# Designing a minibinder against a bacterial Ig-like domain

The starting design is an 87-residue minibinder that lies along exposed strands of its target, a bacterial Ig-like domain-containing protein. All structures and binding effects here are model predictions, and experiments might show something different.

Target sequence: MVISIKRGDKFPVTFTVNHDLASATTRLIVRHLTRDGVFAQLAHTVTDAATGQVRYNLDGTWAIGKHYIELEITQAGEIRTAPSVDQFVIRIVEDLDTH

Starting binder sequence: QRVYLRFVASARDAARDLKGRTRTITAFLGDDDSYRITLTVRYDAAKDVVTLTESIENLVPDEGPLNVSETFEFSLDAPFEVELEDD

Co-folded model of the target and the binder:
């Protein structure tokens, strides 16, 4: 499932997993699908660890195209990725008559 | 199968059309429709925003995958377009 967002728009995003994030280290990872090799770690805040809630901001600087978003959770020596099936995809589109 | 869902041109127009209601689209993926994907659009009067939530839920009670959701908040002056694309 793909959510399309016009380039330049800024807004907060809440990411929730069904897992207690207490004592976890979290990395929010974005990878641009068509632009080679760019992994980025997004700044984020764990807003409610007990309910698995994390917040980040879409800051209007993302390149055109599809981006995969994943939360990497390191806890008790284990690393897990959410979502573990499928992927969240954000597509950045031009503000004008492209497509 | 492609499914297009397109609301109005702005979150303000969506909030007007959604007043008192929530609109939800559900799709199923995986072998034997084992995963439910939900897209929900609603007006949050407390924050005065339109929210869009995408959720992935494991419907088979095998504890492997995490259930996740992602919620976007749109101020009423923001452009608002939502597209459900299925390969």
């Amino acid at each position: 499932m793909v959510i399309s967002i016009k380039r330049g728009d800024k807004f907060p995003v809440t990411f929730t997993v069904n897992h207690d994030l207490a004592s976890a280290t979290t990395r929010l990872i974005v990878r641009h699908l068509t632009r080679d090799g760019v992994f980025a770690q997004l700044a984020h805040t764990v807003t409610d660890a007990a309910t698995g809630q994390v917040r980040y901001n879409l800051d209007g600087t993302w390149a055109i195209g599809k981006h995969y978003i994943e939360l990497e959770i390191t806890q008790a020596g284990e690393i897990r990725t959410a979502p573990s099936v499928d992927q969240f995809v954000i597509r950045i589109v031009e503000d004008l008559d492209t497509h | 199968q492609r499914v297009y869902l397109r609301f109005v041109a702005s979150a303000r127009d969506a909030a007007r059309d959604l007043k008192g209601r929530t609109r939800t689209i559900t799709a199923f993926l995986g072998d034997d429709d084992s995963y439910r994907i939900t897209l929900t659009v609603r007006y949050d009067a407390a924050k005065d925003v339109v929210t869009l939530t995408e959720s992935i839920e494991n419907l088979v009670p095998d504890e492997g995958p995490l259930n996740v959701s992602e919620t976007f908040e749109f101020s009423l002056d923001a452009p608002f377009e939502v597209e459900l694309e299925d390969d």

The binder's fifth strand pairs with a target strand, with backbone hydrogen bonds running from binder Asn67, Ser69 and Thr71 to target Asn18, Thr16 and Thr14. The intervening binder side chains, Val68, Glu70 and Phe72, face a hydrophobic surface that includes target Ile3, Val13, Phe15, Phe88 and Ile90. Several other binder residues gather around target Met1.

Each design adds mutations to the best design so far and is compared with it. Mutations are carried forward only when the design ranks higher.

## 1. Y35I/I56F

The Y35I/I56F design ranks about level with the start. On the binder's third strand, isoleucine keeps the contact Tyr35 makes with target Val85. On the fourth, phenylalanine lies against target Pro83 and Phe88, as Ile56 does. These nonpolar neighbours seem to accept either branched or aromatic partners.

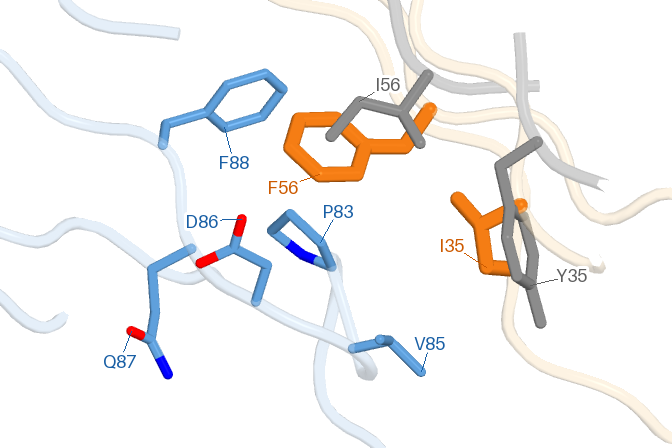
I56F and Y35I near target Pro83, Val85 and Phe88, with old side chains in gray, new ones in orange and target residues in blue. Dashes in these pictures mark polar contacts in a single prediction; the text counts only contacts that most of the models share.

## 2. N67D/E70Q

With N67D/E70Q, the design is expected to be a stronger binder, and it becomes the best design so far. In the loop before the fifth strand, binder Asp67 preserves the backbone pairing with target Asn18 and forms a side-chain hydrogen bond to it. Binder Gln70, like the glutamate, touches target Val13, Phe15 and Phe88 and hydrogen-bonds to target Tyr56. A neutral amide should be easier to bury here than a carboxylate, although neither mutation is tested alone.

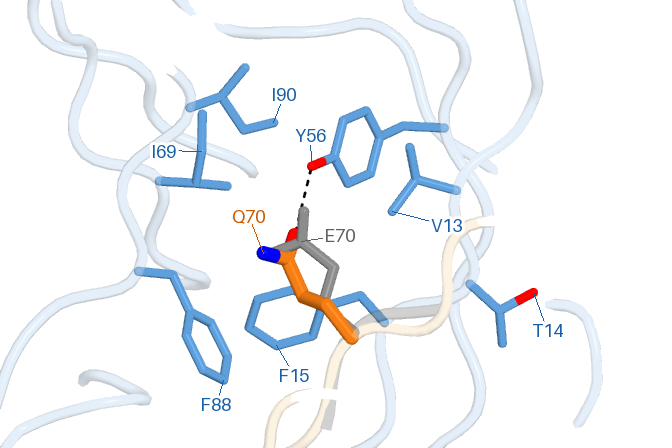
E70Q among target Val13, Phe15, Tyr56 and Phe88.

## 3. L39M/E63L

L39M/E63L is predicted to be tolerated, with no gain. Methionine on the binder's third strand takes over leucine's nonpolar contact with target Met1. In a binder loop, Glu63 only grazes target Arg80, and leucine finds no lasting partner. A salt bridge from binder Glu81 to target Arg91 disappears without evident cost.

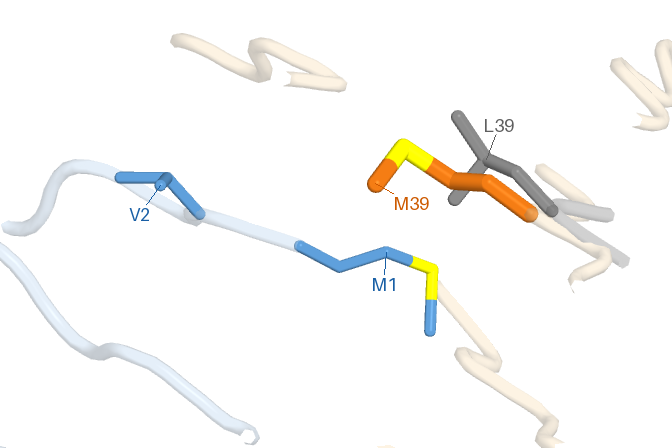
L39M beside target Met1 and Val2.

## 4. E54D/Q70F

The E54D/Q70F design ranks lower. Asp54, on the binder's fourth strand, still touches target Met1 and Phe88. Binder Phe70 extends the nonpolar contact to target Ile69 and Ile90 but cannot hydrogen-bond to target Tyr56. Leaving that hydroxyl without its partner may outweigh the extra packing, though the shorter acid could also contribute. The binder loses polar links to target Arg80 and Arg91 as well.

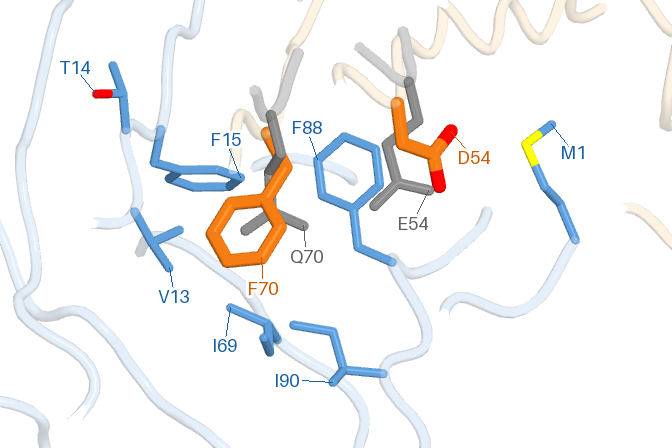
Q70F and E54D with target Met1, Val13, Phe15, Ile69, Phe88 and Ile90.

## 5. K19G/E54F

K19G/E54F leaves the ranking essentially unchanged. Binder position 19 sits in a loop and has no persistent target contact with either residue. Binder Phe54 stays against target Met1 and trades target Phe88 for Ile3, which suggests that an acid is not essential here.

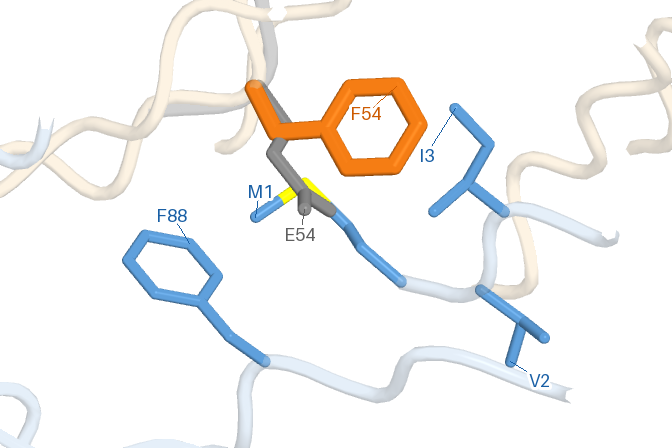
E54F near target Met1, Ile3 and Phe88.

## 6. D62N

D62N is predicted to be neutral. Neither the acid nor the amide at this binder loop position engages the target. The nearby backbone hydrogen bond from binder Gly64 to target Arg80 is lost, so it probably contributes little.

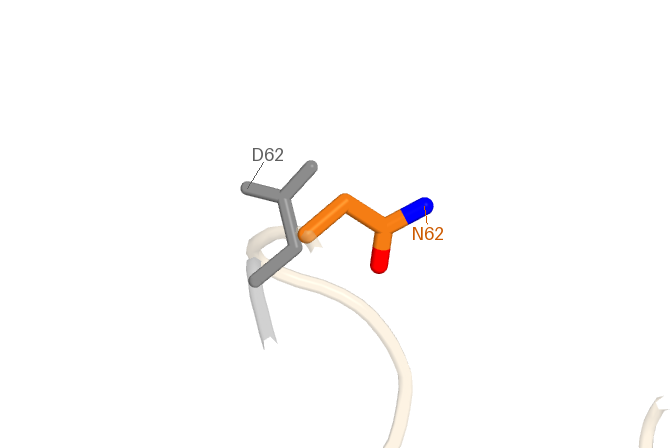
D62N, with no target residue close enough to be drawn.

## 7. E85D

The E85D design ranks neither better nor worse. Near the end of the binder's sixth strand, Glu85 forms a salt bridge with target Lys66, whereas the shorter aspartate rests against target Val2. The ion pair appears dispensable, as is common where water competes for the charges.

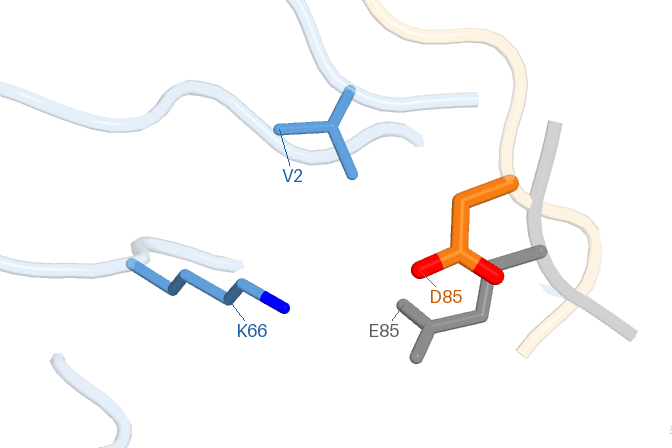
E85D with target Val2 and Lys66.

## 8. E54L/F72L

With E54L/F72L, the design is expected to be a weaker binder. Binder Leu54 keeps the contacts with target Met1 and Phe88 and adds Ile3. On the fifth strand, however, binder Phe72 spans target Ile3, Ile5, Phe11, Val13 and Ile90, of which leucine reaches only Ile5 and Val13. Since design 5 tolerates a hydrophobic residue at 54, losing the broad ring at 72 is the likelier cause.

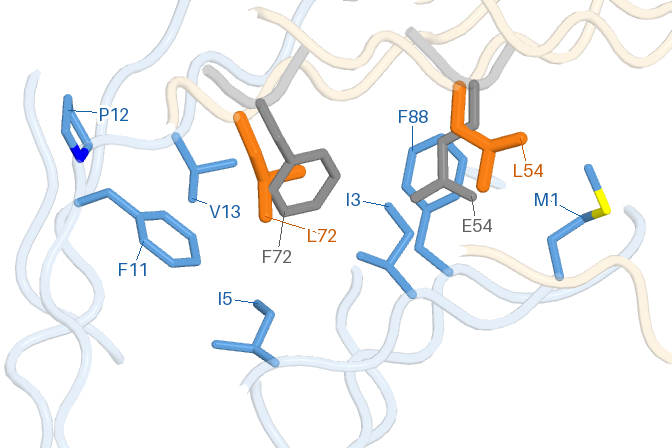
F72L and E54L against target Met1, Ile3, Ile5, Phe11, Val13 and Phe88.

## 9. V68I/E83M

V68I/E83M is predicted to be severely damaging. Beforehand, binder Val68 nestles among target Phe15, Val17, Ala82, Pro83 and Phe88, while binder Glu83 on the sixth strand pairs its backbone with target Val2. The mutant cannot be placed reliably on the target, so its contacts are unknown. Isoleucine might overfill a snug pocket, but the methionine cannot be cleared of blame.

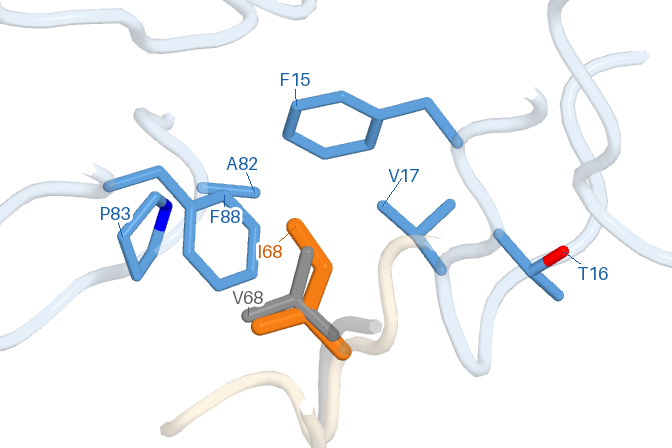
V68I with target Phe15, Val17, Ala82, Pro83 and Phe88.

## 10. P79E

P79E ranks far higher and gives the new best design so far. Pro79, on the binder's sixth strand, merely touches target Lys6. Glutamate keeps that contact, adds a salt bridge to the lysine and hydrogen-bonds to target Thr98. Elsewhere, binder Val8 meets target Thr98 and binder Glu73 meets target Pro12.

This single mutation accounts for the gain. Charge complementarity is a plausible reason, and replacing proline, which lacks a backbone NH, may also let the strand settle more regularly.

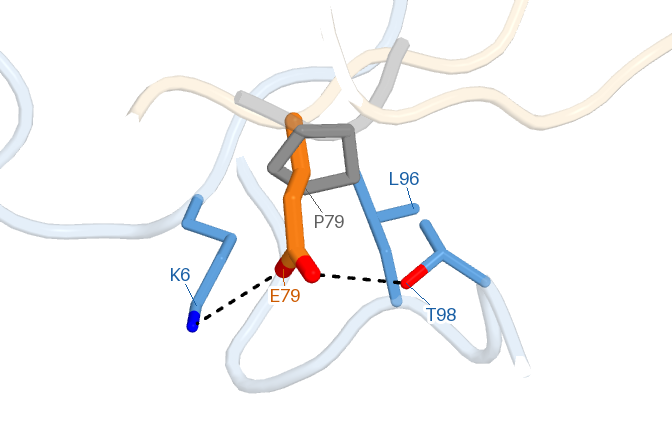
P79E beside target Lys6, Leu96 and Thr98.

## 11. D67Y

D67Y is predicted to be tolerated but brings no advantage. Binder Tyr67 retains backbone pairing and side-chain contact with target Asn18 while giving up aspartate's other hydrogen bonds. The neighbouring loop shifts its contacts from target His19 and Arg80 toward Ala82 and Ser84. Backbone pairing seems to matter more here than charge.

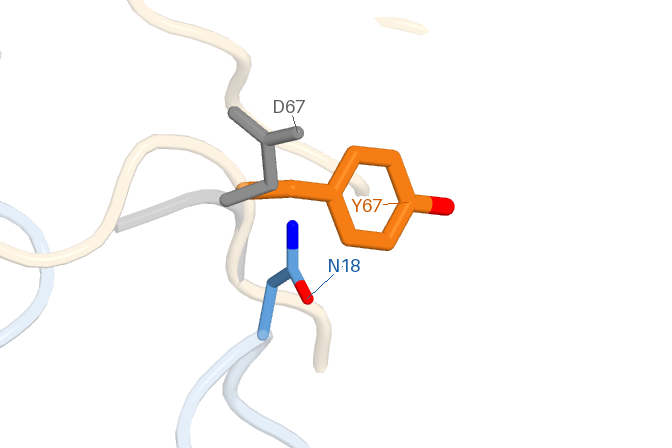
D67Y next to target Asn18.

## 12. I56Y/F72M

The I56Y/F72M design ranks worse. Binder Tyr56 leaves target Pro83, keeps Phe88 and hydrogen-bonds to Asp86. Binder Met72 touches the same target residues as the phenylalanine, and binder Glu79 loses its hold on target Thr98. A flexible chain may fill the hydrophobic patch less well than a ring, in keeping with design 8, but the tyrosine could equally be responsible.

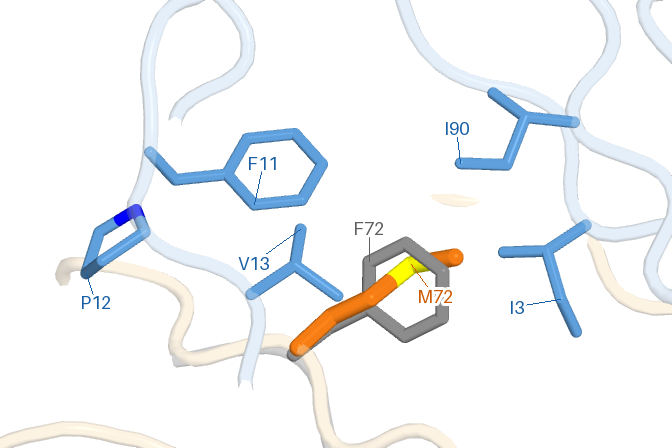
F72M against target Ile3, Phe11, Val13 and Ile90.

## 13. I25Y/A78T

I25Y/A78T is predicted to be advantageous, making this the best design so far. Position 25, on the binder's second strand, has no sustained target contact before or after. Binder Thr78, in the loop preceding Glu79, only brushes target Asp9, as alanine does. The contacts do not explain the improvement.

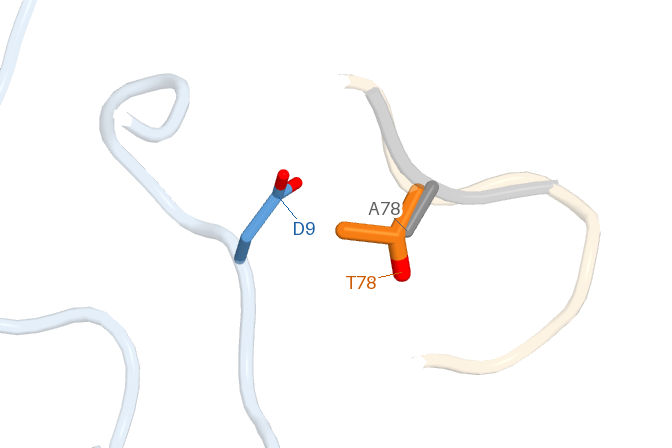
A78T near target Asp9.

## 14. I56L/E79P

The I56L/E79P design is expected to be a much weaker binder. Binder Leu56 keeps target Pro83 and Phe88 and adds Asp86. Restoring binder Pro79 removes the salt bridge to target Lys6 and the hydrogen bond to Thr98, and binder Glu73 loses its backbone pairing with target Pro12. As the mirror image of design 10, this points mainly to the proline.

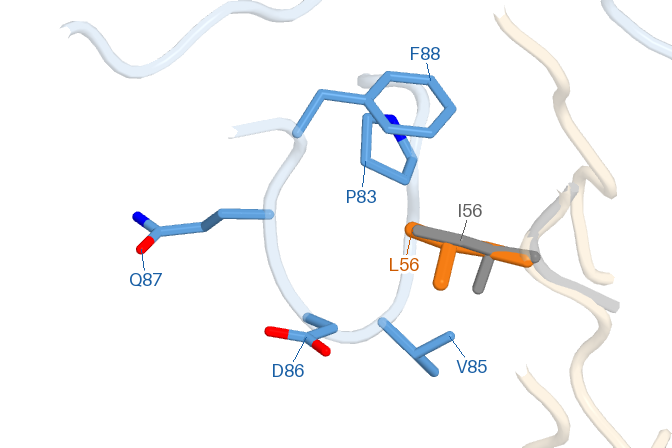
I56L near target Pro83, Asp86 and Phe88.

## 15. A9V/D67N

With A9V/D67N, the design ranks lower. Ala9 on the binder's first strand lies at the fringe of target Thr98, and valine makes no stable contact. Binder Asn67 still pairs with target Asn18, while binder Glu79 disengages from Thr98. Position 67 accepts tyrosine, so a simple need for negative charge is unlikely, and the cause remains unclear.

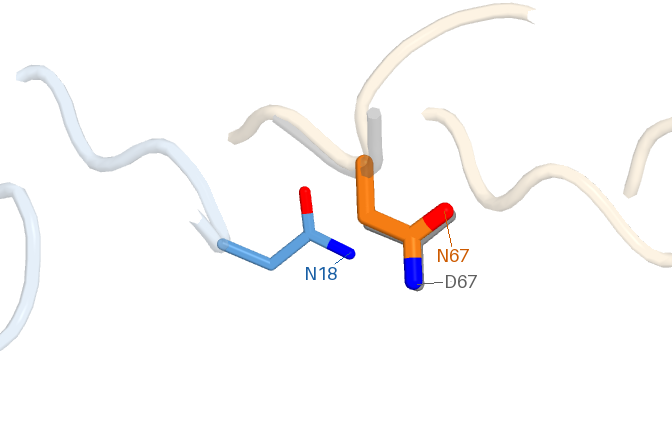
D67N next to target Asn18.

## 16. E81K

Despite reversing a charge, E81K is predicted to be neutral. Lys81 on the binder's sixth strand maintains backbone pairing with target Ser4 and hydrogen-bonds to the backbone of target Thr98. Binder Val8 and Glu79 both let go of Thr98. Either the new bond compensates, or those contacts matter less than the salt bridge to target Lys6.

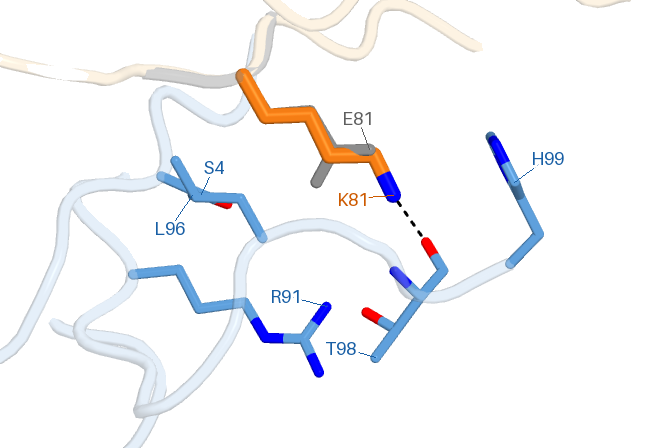
E81K with target Ser4, Arg91 and Thr98.

## 17. F74L

The F74L design ranks about the same. On the binder's fifth strand, Phe74 touches target Ile5 and Phe11, while leucine retains only Phe11. A smaller hydrophobic side chain apparently suffices at this edge of the patch.

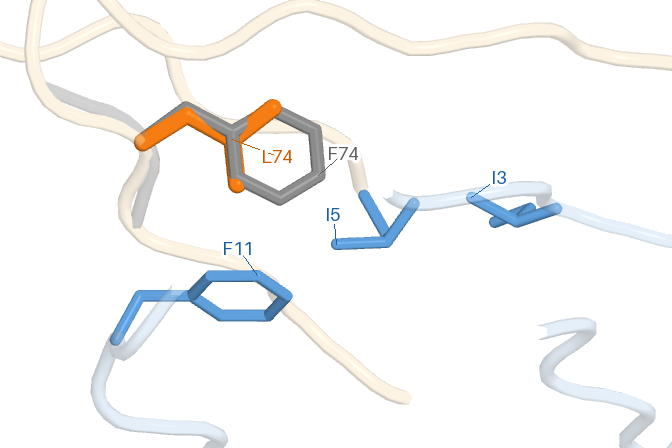
F74L near target Ile3, Ile5 and Phe11.

## 18. S69T/F80V

S69T/F80V ranks far worse. Binder Thr69 preserves serine's backbone pairing with target Thr16. On the sixth strand, binder Phe80 only skims target Ser4, Ile5 and Leu96, and valine is similarly marginal. Yet binder Glu73 loses its pairing with target Pro12, and binder Glu54 its hydrogen bond to target Met1. The large ring may support the binder's own fold, though the direct contacts do not settle which mutation is at fault.

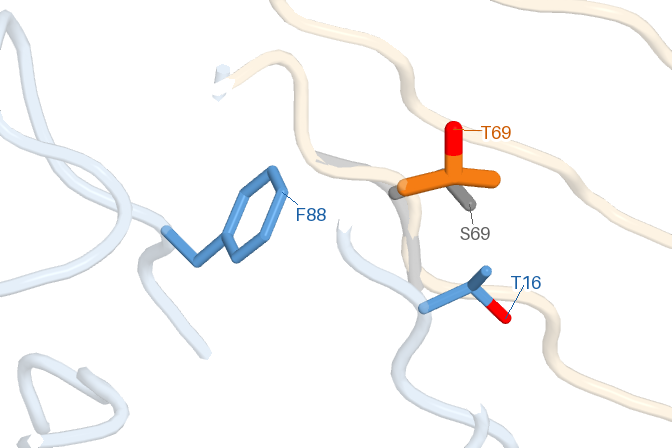
S69T with target Thr16 and Phe88.

## 19. E83D

E83D is predicted to be tolerated, leaving the ranking level. Binder Asp83 pairs with target Val2 just as glutamate does. That interaction uses the backbone, which may be why shortening the side chain has little effect.

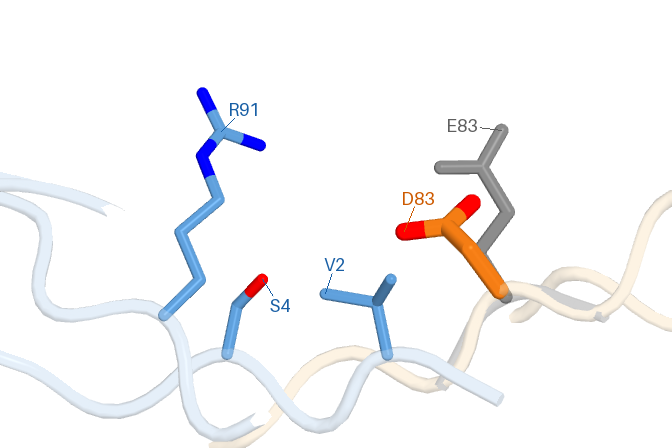
E83D near target Val2, Ser4 and Arg91.

## The resulting design

Design 13 is the best overall. It carries I25Y/N67D/E70Q/A78T/P79E, has a confidently modelled interface and is expected to be a much stronger binder than the start.

Final binder sequence: QRVYLRFVASARDAARDLKGRTRTYTAFLGDDDSYRITLTVRYDAAKDVVTLTESIENLVPDEGPLDVSQTFEFSLDTEFEVELEDD

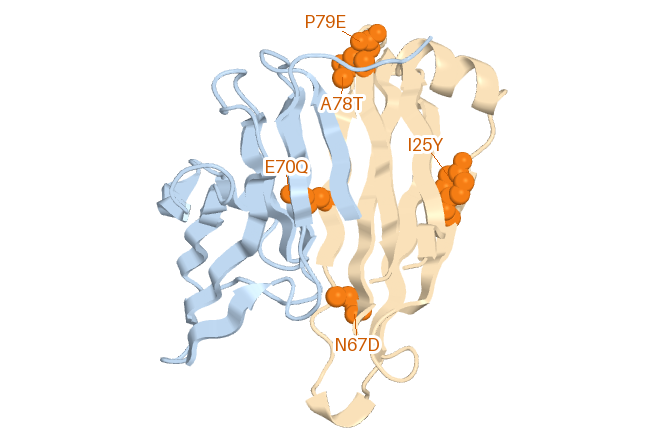
The final complex, with the target in pale blue, the binder in pale orange and side chains that differ from the start as orange spheres.

## What the target asks of a binder

The predictions favor a binder that pairs with two target strands: binder residues 67 to 73 along target Asn18 to Pro12, and binder residues 81 and 83 along target Ser4 and Val2. The clearest side-chain preference is glutamate over proline at binder position 79, opposite target Lys6.

Over the hydrophobic surface, the favored binder residues are a compact valine at 68, a glutamine at 70 that can hydrogen-bond to target Tyr56, and a broad phenylalanine at 72. Nonpolar side chains suit binder positions 39, 56 and 74, with some freedom of shape. Binder Tyr25 and Thr78 are worth keeping together, although their benefit is unexplained.

The predictions argue most firmly against proline at binder position 79. They also discourage replacing binder Phe72, removing the polar group at 70, enlarging Val68 or shrinking Phe80, though each of these warnings rests on paired mutations. Adjusting the charges or acid side chains at binder positions 62, 81, 83 and 85 brings no predicted gain in the variants tried.